# Recognizing a MarR-type domain with a helical minibinder

The site on this bacterial HTH marR-type domain-containing protein posed a problem of mixed chemistry. Prolines, leucines and threonines lay close to arginines and a lysine, so a partner had to cover nonpolar surface while accommodating charges that prefer water.

Target sequence: MAVVSDDLLALENQVCFGLAVATRSVIALYRPMLAPLSLTHPQYLVMLALWERDPRSVKDLSATLQLEPATLSPLLKRLESTGYIVRKRRVSDERTLDVTLTPEGRALRAEAKTIPPRIVERLRLPMSELESLREGLNALVAAAVRAD

Starting sequence of the 66-residue minibinder: SMNFEGLSAEEIAALAAEMVENPEKVSKDDVLRFLNVIDDNEEKLGPRANDLYNAVVEMYFEYFEL

Computed backbone of the complex, before any changes:
């Protein structure tokens, strides 16, 4: 066991630092797996949301992904240009812009299914540790939302 | 706010590199507008368009969202 530091300001004890480094490091693992699919990581998150359910309004995607509509707009434009989605005004309500998967975007899901097990393989962590981490992250997010 | 009218392919590539290297010198809104400029000029940028877009969007999320 390493000696436990009691310095409250030590960098290695800061949860915010750990989250920042983990985010960058894990996203970097996705980059080579997403490049053959013509996706950046934020575009992949959009696709994950649409694979769960389409159509989805831009407003719903913005809320689900926690991205401002202005941030989401160029991601959606790029995904449409690549041929994975279409954006259409809803027939029953012209104020609503719906995002729908194309046949190509829908078919891409099968290729994307290979990504999660490849990430798990690259991390080389026991599944029990990954499950504990997921539980800890869920608890942290819930606590942060309550404190807001 | 930055003016993106009439940029050549080489000027777009240079500006993308500048934004990626110096994100503190650009605004969030200008970067989002610039992503559209890359998309709108995909034909003249040719095969490099994808790499430029990806580099700029990755910088955007690292600097402005994370």
């Amino acid at each position: 066991m390493a000696v436990v530091s009691d310095d409250l300001l030590a960098l290695e004890n800061q949860v915010c630092f750990g989250l920042a480094v983990a985010t960058r490091s894990v996203i970097a693992l996705y980059r080579p797996m997403l490049a053959p699919l013509s996706l950046t990581h934020p575009q992949y998150l959009v696709m994950l949301a649409l694979w769960e359910r389409d159509p989805r309004s831009v407003k719903d995607l913005s809320a689900t992904l926690q991205l401002e509509p202005a941030t989401l707009s160029p991601l959606l434009k790029r995904l449409e240009s690549t041929g994975y989605i279409v954006r259409k005004r809803r027939v029953s309500d012209e104020r609503t812009l719906d995002v729908t998967l194309t046949p190509e975007g829908r078919a891409l899901r099968a290729e994307a299914k290979t990504i999660p097990p490849r990430i798990v393989e690259r991390l080389r962590l026991p599944m029990s540790e990954l499950e504990s981490l997921r539980e800890g992250l869920n608890a942290l997010v819930a606590a942060a939302v309550r404190a807001d | 706010s930055m003016n993106f009218e009439g940029l050549s392919a080489e000027e777009i590539a240079a500006l993308a590199a500048e934004m990626v290297e110096n994100p503190e010198k650009v605004s969030k809104d200008d970067v989002l507008r610039f992503l559209n400029v890359i998309d709108d000029n995909e034909e003249k940028l040719g095969p490099r368009a994808n790499d430029l877009y990806n580099a700029v969007v990755e910088m955007y999320f690292e600097y402005f969202e994370l």

All structures and binding effects here were computed rather than measured, and may be mistaken. The binder faced the target with its second and third helices and its terminal loop. Each step mutated the binder and compared the result with the baseline, the best design up to that point.

## Step 1: L32->K

For this binder, L32->K was predicted to hinder binding severely. L32, on helix 2, had rested against target A70 and T71, and with lysine there the complex could not be modelled reliably. A charged amine was probably a poor replacement for a hydrocarbon against these small, uncharged residues. Leucine stayed.

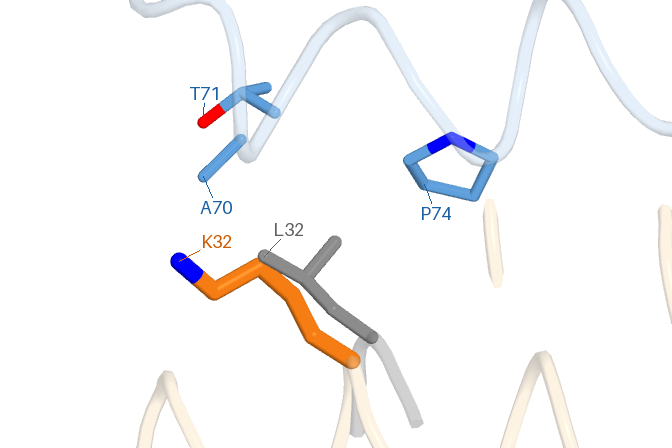
Binder L32->K, with the old side chain in gray, the new one in orange, and target A70, T71 and P74 in blue. Only one of the repeated predictions is pictured each time, with dashes for its possible hydrogen bonds; a bond that most other predictions lack is treated as absent in the text.

## Step 2: K28->R

The computed verdict on K28->R was neutral. The helix 2 lysine had only grazed target E68 and T71, and arginine grazed T71 alone. Binder E42 gained a salt bridge to target R78, without evident benefit. Exchanging positive side chains at so peripheral a position seemed to matter little, and the baseline stood.

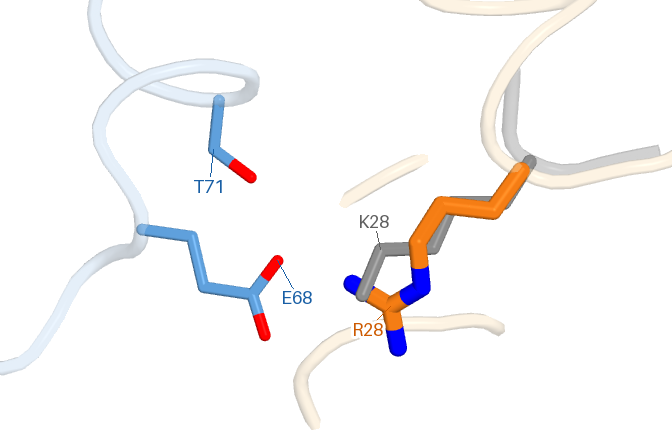
Binder K28->R beside target E68 and T71.

## Step 3: E58->D + L66->V

Predicted binding of the target improved after E58->D + L66->V. On helix 3, the shorter aspartate kept the salt bridge to target R31 but no longer lay against that residue. In the terminal loop, valine gave up leucine's contact with target T23, while binder V57 gained contact with target P42. The shorter side chains may have let helix 3 settle differently, although neither mutation could be credited alone. Both entered the baseline.

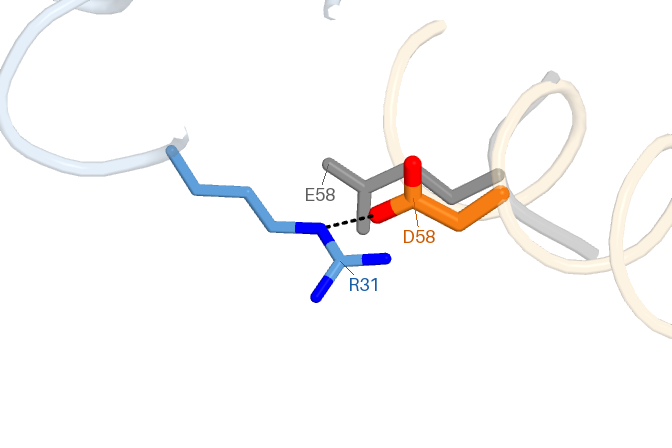
Binder E58->D beside target R31.

## Step 4: V57->D

The V57->D variant, set against the baseline, was modelled as a far weaker binder. V57 on helix 3 had covered target T40 and P42, whereas the variant found no dependable placement. Aspartate is close to valine in size, so the likely cost was stripping water from a carboxylate in a largely nonpolar spot. The mutation was discarded.

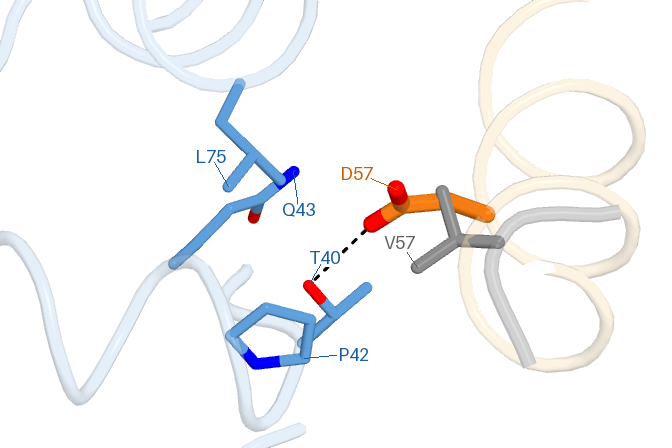
Binder V57->D among target T40, P42, Q43 and L75.

## Step 5: E65->D

The prediction for E65->D read as a probable loss in affinity. From the terminal loop, E65 had formed a hydrogen bond with target T71. Aspartate, one methylene shorter, lost that bond and sat near the like charge of target E68. Reach apparently mattered even with the charge conserved, and glutamate was retained.

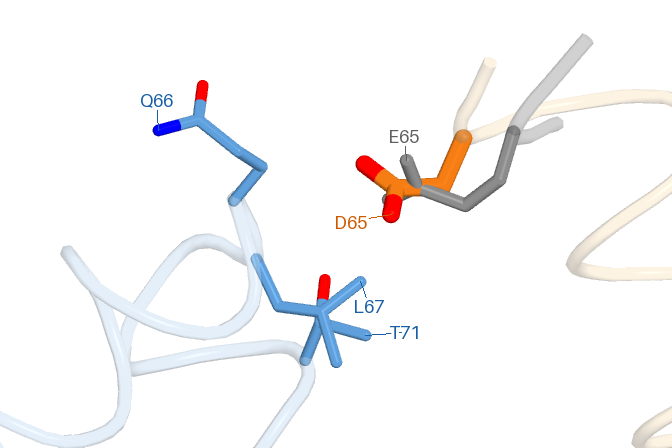
Binder E65->D with target Q66, L67 and T71.

## Step 6: D30->T + N50->P

Together, D30->T + N50->P were predicted to hinder binding. Position 30 on helix 2 made no lasting target contact with either side chain. On helix 3, N50 had formed a hydrogen bond with target R78, which proline merely brushed. Loss of that bond was a plausible cause, but an effect of threonine on the binder's own fold could not be excluded. Neither mutation was kept.

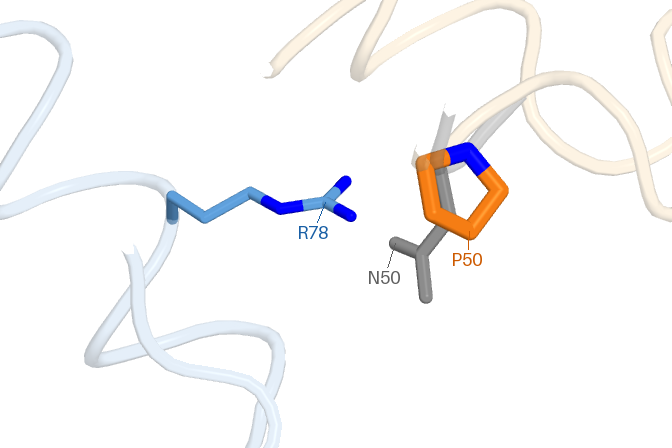
Binder N50->P beside target R78.

## Step 7: N50->M

For N50->M, the computed verdict was a loss. Methionine leaned on target S38 but gave up the hydrogen bond to target R78, and binder F61 lost contact with target L75. Nonpolar contact seemed an inadequate substitute for an oxygen that could accept a hydrogen bond from arginine. The baseline was unchanged.

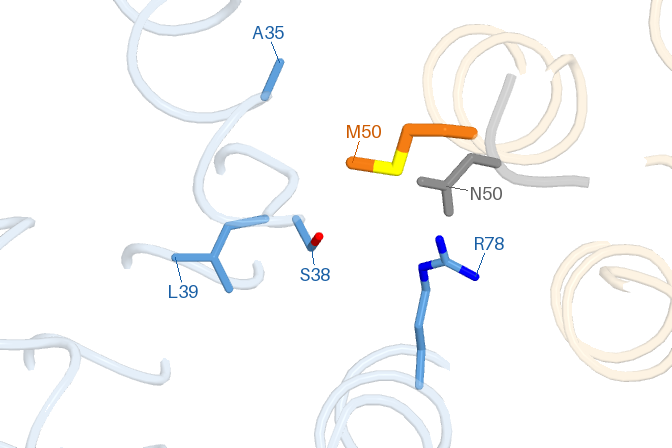
Binder N50->M with target A35, S38, L39 and R78.

## Step 8: L35->F + N50->P

Modelled binding deteriorated sharply after L35->F + N50->P. In the baseline, L35 on helix 2 met target P74 and N50 bonded to target R78; the variant yielded no trustworthy complex. Proline had accompanied a milder loss in step 6, which cast suspicion on the bulkier phenylalanine without isolating its effect. The pair was rejected.

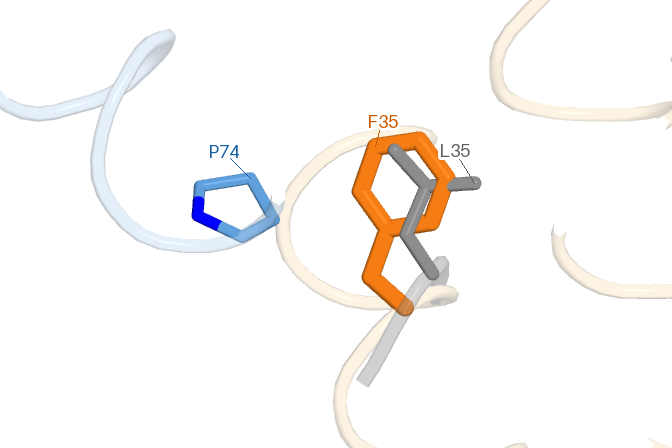
Binder L35->F beside target P74.

## Step 9: N36->E

Compared with the baseline, the N36->E variant was predicted to be a weaker binder. N36 on helix 2 had only skimmed target P74 and K77. Glutamate pressed against both and formed a hydrogen bond with target S73, while binder L32 lost contact with target P74. These mostly favorable-looking changes did not readily explain the result, unless the leucine contact was worth more than the additions. Asparagine stayed.

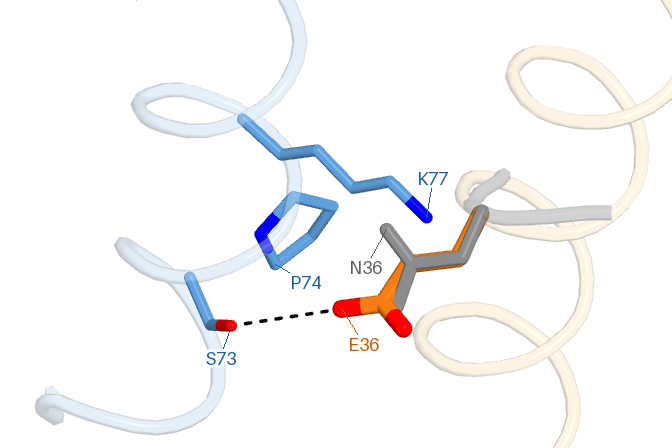
Binder N36->E with target S73, P74 and K77.

## Step 10: Y53->A

The modelling of Y53->A pointed to a large loss in affinity. This helix 3 tyrosine had lain against target R78 and formed a hydrogen bond with the backbone of target P74. Alanine removed ring and hydroxyl at once, and no convincing bound arrangement remained. The step could not distinguish which part mattered, and tyrosine was kept.

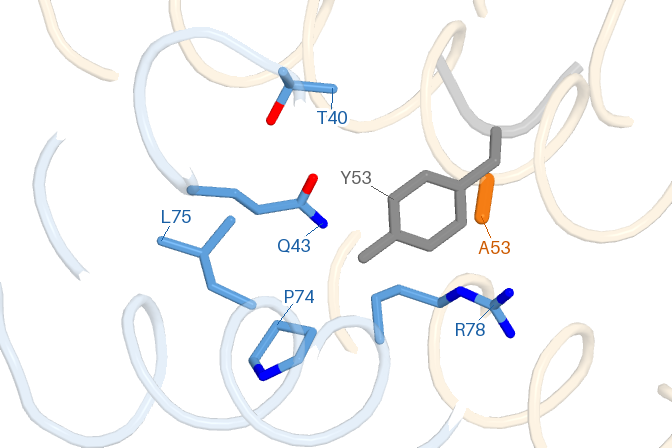
Binder Y53->A among target T40, Q43, P74, L75 and R78.

## Step 11: D58->Y

In this binder, D58->Y was predicted to help binding. Aspartate had offered a salt bridge to target R31. Tyrosine instead spread across target R31, T40 and H41 and formed a hydrogen bond with the H41 backbone. Elsewhere, binder E42 gained a salt bridge to target R78, and binder K28 lost one to target E68. Packing combined with hydrogen bonding apparently outweighed the ion pair at position 58, and the variant became the baseline.

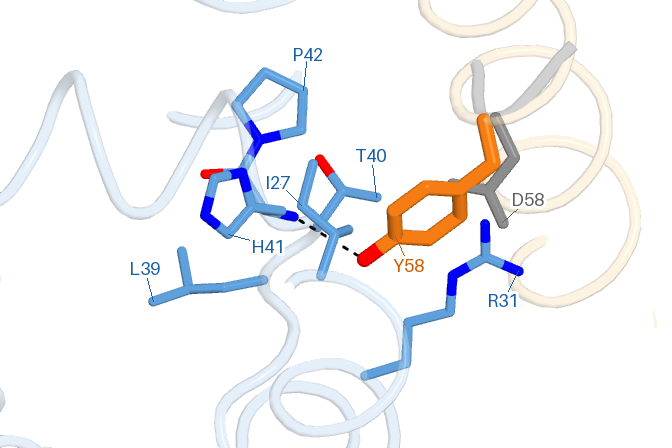
Binder D58->Y with target I27, R31, T40 and H41.

## Step 12: Y53->H

The verdict computed for Y53->H was neutral. Histidine preserved the contact with target R78 but lacked the hydrogen bond to the backbone of target P74. Taken with the alanine result, this suggested that a flat ring against the arginine mattered more than the hydroxyl. With no advantage predicted, histidine was not adopted.

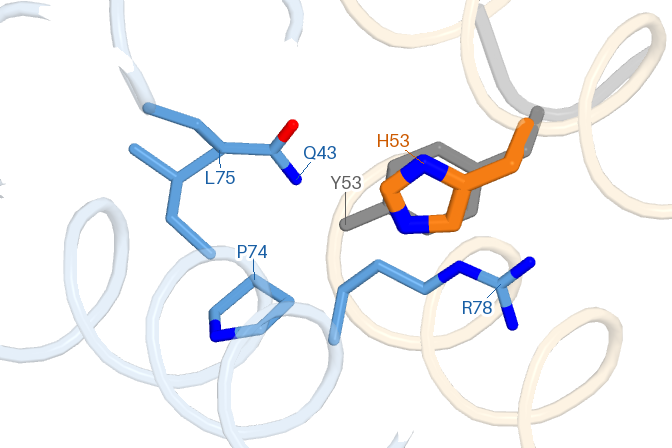
Binder Y53->H with target Q43, P74, L75 and R78.

## Step 13: Y58->E + E65->Y

After Y58->E + E65->Y, predicted binding deteriorated greatly. The pair removed both the ring covering target R31, T40 and H41 and the loop carboxylate bonded to target T71, leaving the binder's position uncertain. Earlier steps had suggested value in each of the replaced side chains, so the blame could not be divided. Both mutations were dropped.

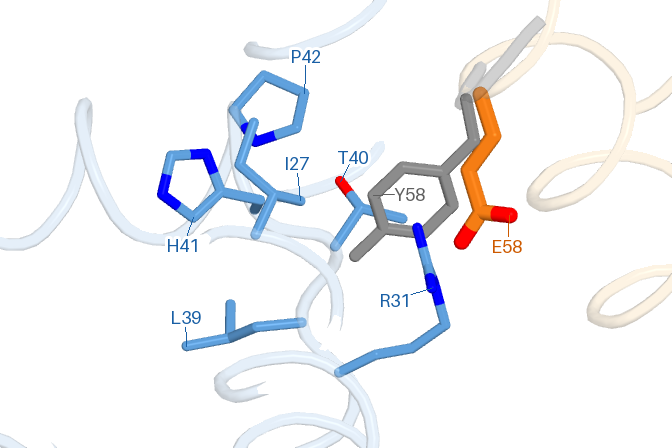
Binder Y58->E with target I27, R31, T40 and H41.

## Step 14: E62->I

The E62->I variant was computed to be a much weaker binder than the baseline. E62 on helix 3 had made only glancing contact with target R24, and isoleucine packed against it more fully. Binder V66 also reached target T23, but binder E42 lost its salt bridge to target R78 and binder V57 parted from target L75.

The local contacts did not account for so large a loss. Removing an acid near arginine, or shifting the binder across the site, may have contributed. Glutamate remained.

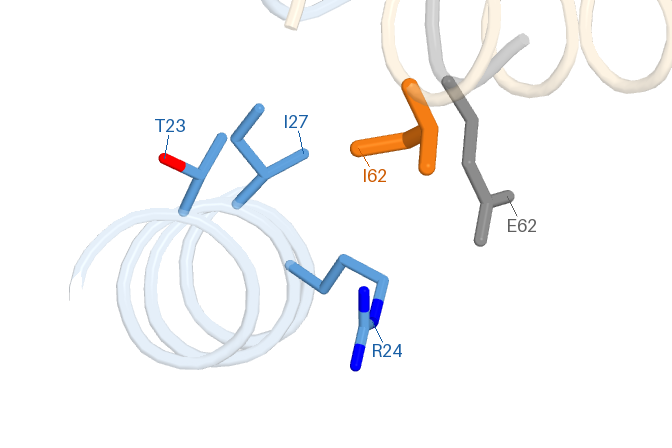
Binder E62->I beside target T23, R24 and I27.

## Step 15: N36->L + E65->N

The prediction for N36->L + E65->N indicated a heavy loss in affinity. N36 had lightly touched target P74 and K77, and E65 had bonded to target T71. The variant gave no reliable structure from which to read new contacts. Asparagine shares the short reach of the aspartate tried at position 65, but leucine at position 36 might also have been costly. Neither was carried forward.

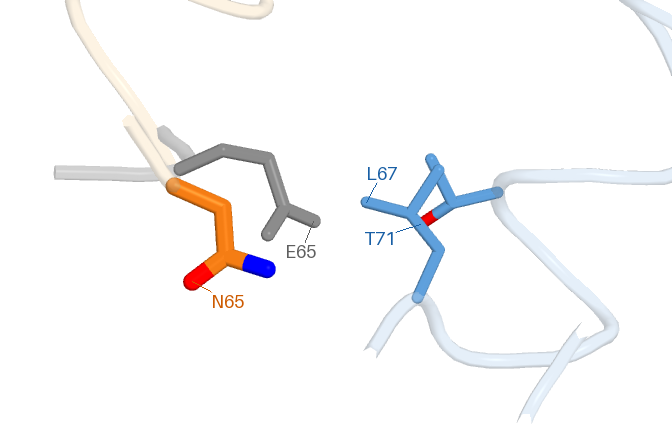
Binder E65->N, with the variant laid onto the earlier design's pose, near target L67 and T71.

## Step 16: Y53->F

For this binder, Y53->F was expected to help binding. Phenylalanine stayed against target R78 while giving up the hydrogen bond to the backbone of target P74. One interpretation fitted the whole series: a ring was needed, polar rings were tolerated, and a nonpolar ring paid least for leaving water. A hydrogen bond need not repay the cost of burying its donor. F53 joined the baseline.

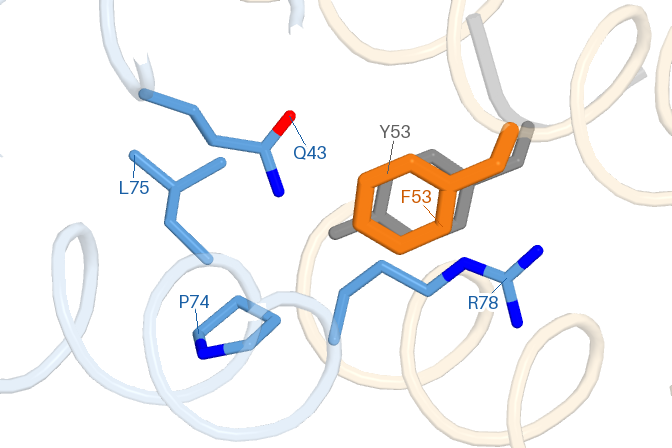
Binder Y53->F with target Q43, P74, L75 and R78.

## Step 17: L35->Y

The modelled verdict on L35->Y was a large loss. Leucine had fitted against target P74, and with tyrosine the binder could not be placed with any assurance. This single mutation echoed the phenylalanine-containing pair of step 8, suggesting too little room for an aromatic ring at this point on helix 2. Leucine was retained.

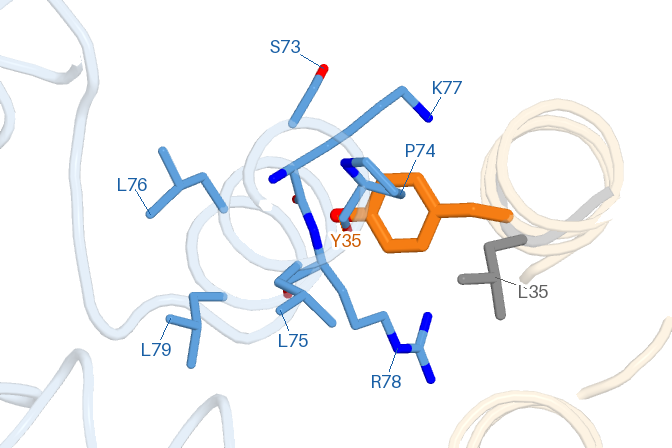
Binder L35->Y, with the variant superimposed on the earlier design's pose, beside target S73 through L79.

## Step 18: Y58->Q

Predicted binding remained comparable after Y58->Q. Tyrosine had contacted target I27, R31, T40 and H41, including the H41 backbone, whereas glutamine lay along R31 and formed a hydrogen bond with it. Binder K28 regained its salt bridge to target E68, and binder L32 met target P74, perhaps compensating for the smaller footprint. Position 58 thus seemed to need no ring if its side chain could both pack and hydrogen-bond. The baseline kept tyrosine.

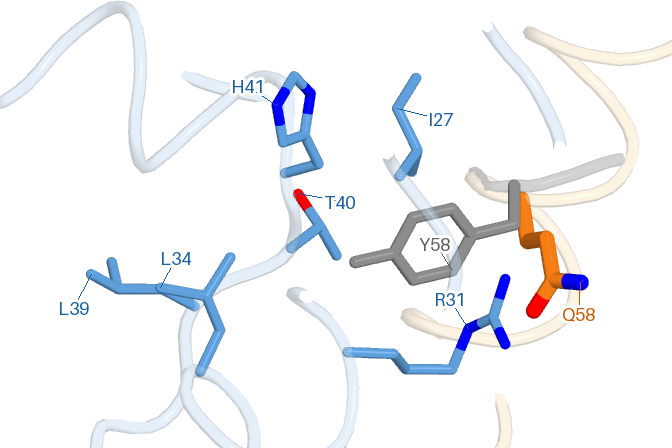
Binder Y58->Q with target I27, R31, T40 and H41.

## Step 19: N50->D

The N50->D variant, set against the baseline, was predicted to be a stronger binder. Asparagine had formed hydrogen bonds with target S38 and R78. Aspartate, nearly identical in shape, kept the S38 bond and engaged R78 through a salt bridge. Binder L32 also gained contact with target P74, as did binder N36 with target K77. Aspartate probably reinforced the polar pairing that methionine and proline could not supply, and it was adopted.

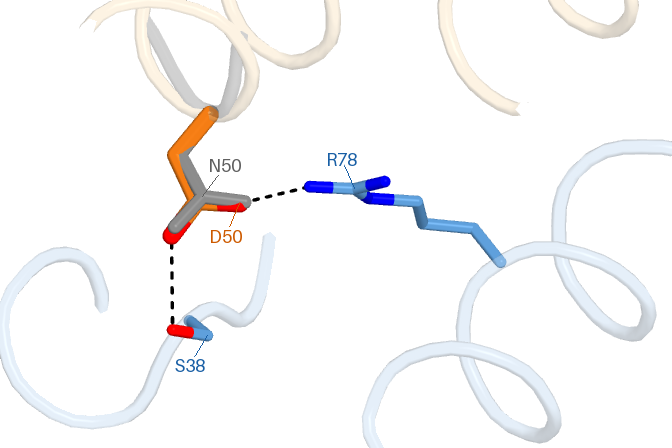
Binder N50->D with target S38 and R78.

## The resulting design

The best design was that of step 19, which differed from the start by N50->D + Y53->F + E58->Y + L66->V, position 58 having passed through aspartate. It was predicted to bind far better than the starting design, and its interface was modelled with confidence.

Final sequence: SMNFEGLSAEEIAALAAEMVENPEKVSKDDVLRFLNVIDDNEEKLGPRADDLFNAVVYMYFEYFEV

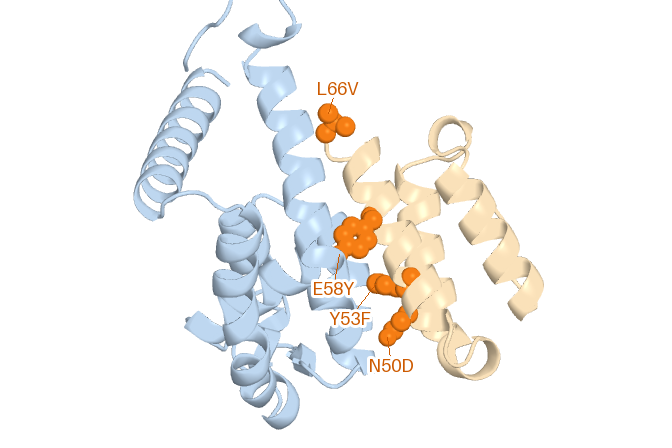
The whole final complex, with the target in pale blue, the binder in pale orange, and side chains that differ from the start as orange spheres.

## What the target wanted from a binder

The predictions favored a closely fitted nonpolar center. Binder L32 and L35 covered the patch formed by target A70, T71 and P74, while binder V57 met target T40, P42 and L75. Aliphatic side chains suited these positions; lysine at 32, aspartate at 57 and aromatic bulk at 35 were choices to avoid. Binder Y60 and F61 also lay against target T71, but were never varied.

On helix 3, the predictions favored a ring at position 53 against target R78, with phenylalanine best and alanine far worse. Position 58 did best with an uncharged side chain able to pack and hydrogen-bond near target R31, either tyrosine or glutamine.

Around this center, the favored design placed acids. Binder D50 paired with target R78, and the unvaried D39, D40 and E42 of the binder engaged the basic patch of target K77 and R78. Glutamate was preferred to isoleucine at position 62, facing target R24, and to aspartate at position 65, reaching target T71. Yet glutamate at position 36 lowered predicted binding despite its added contacts, so the predictions favored an acid only where its length and position suited a partner and left the central packing intact.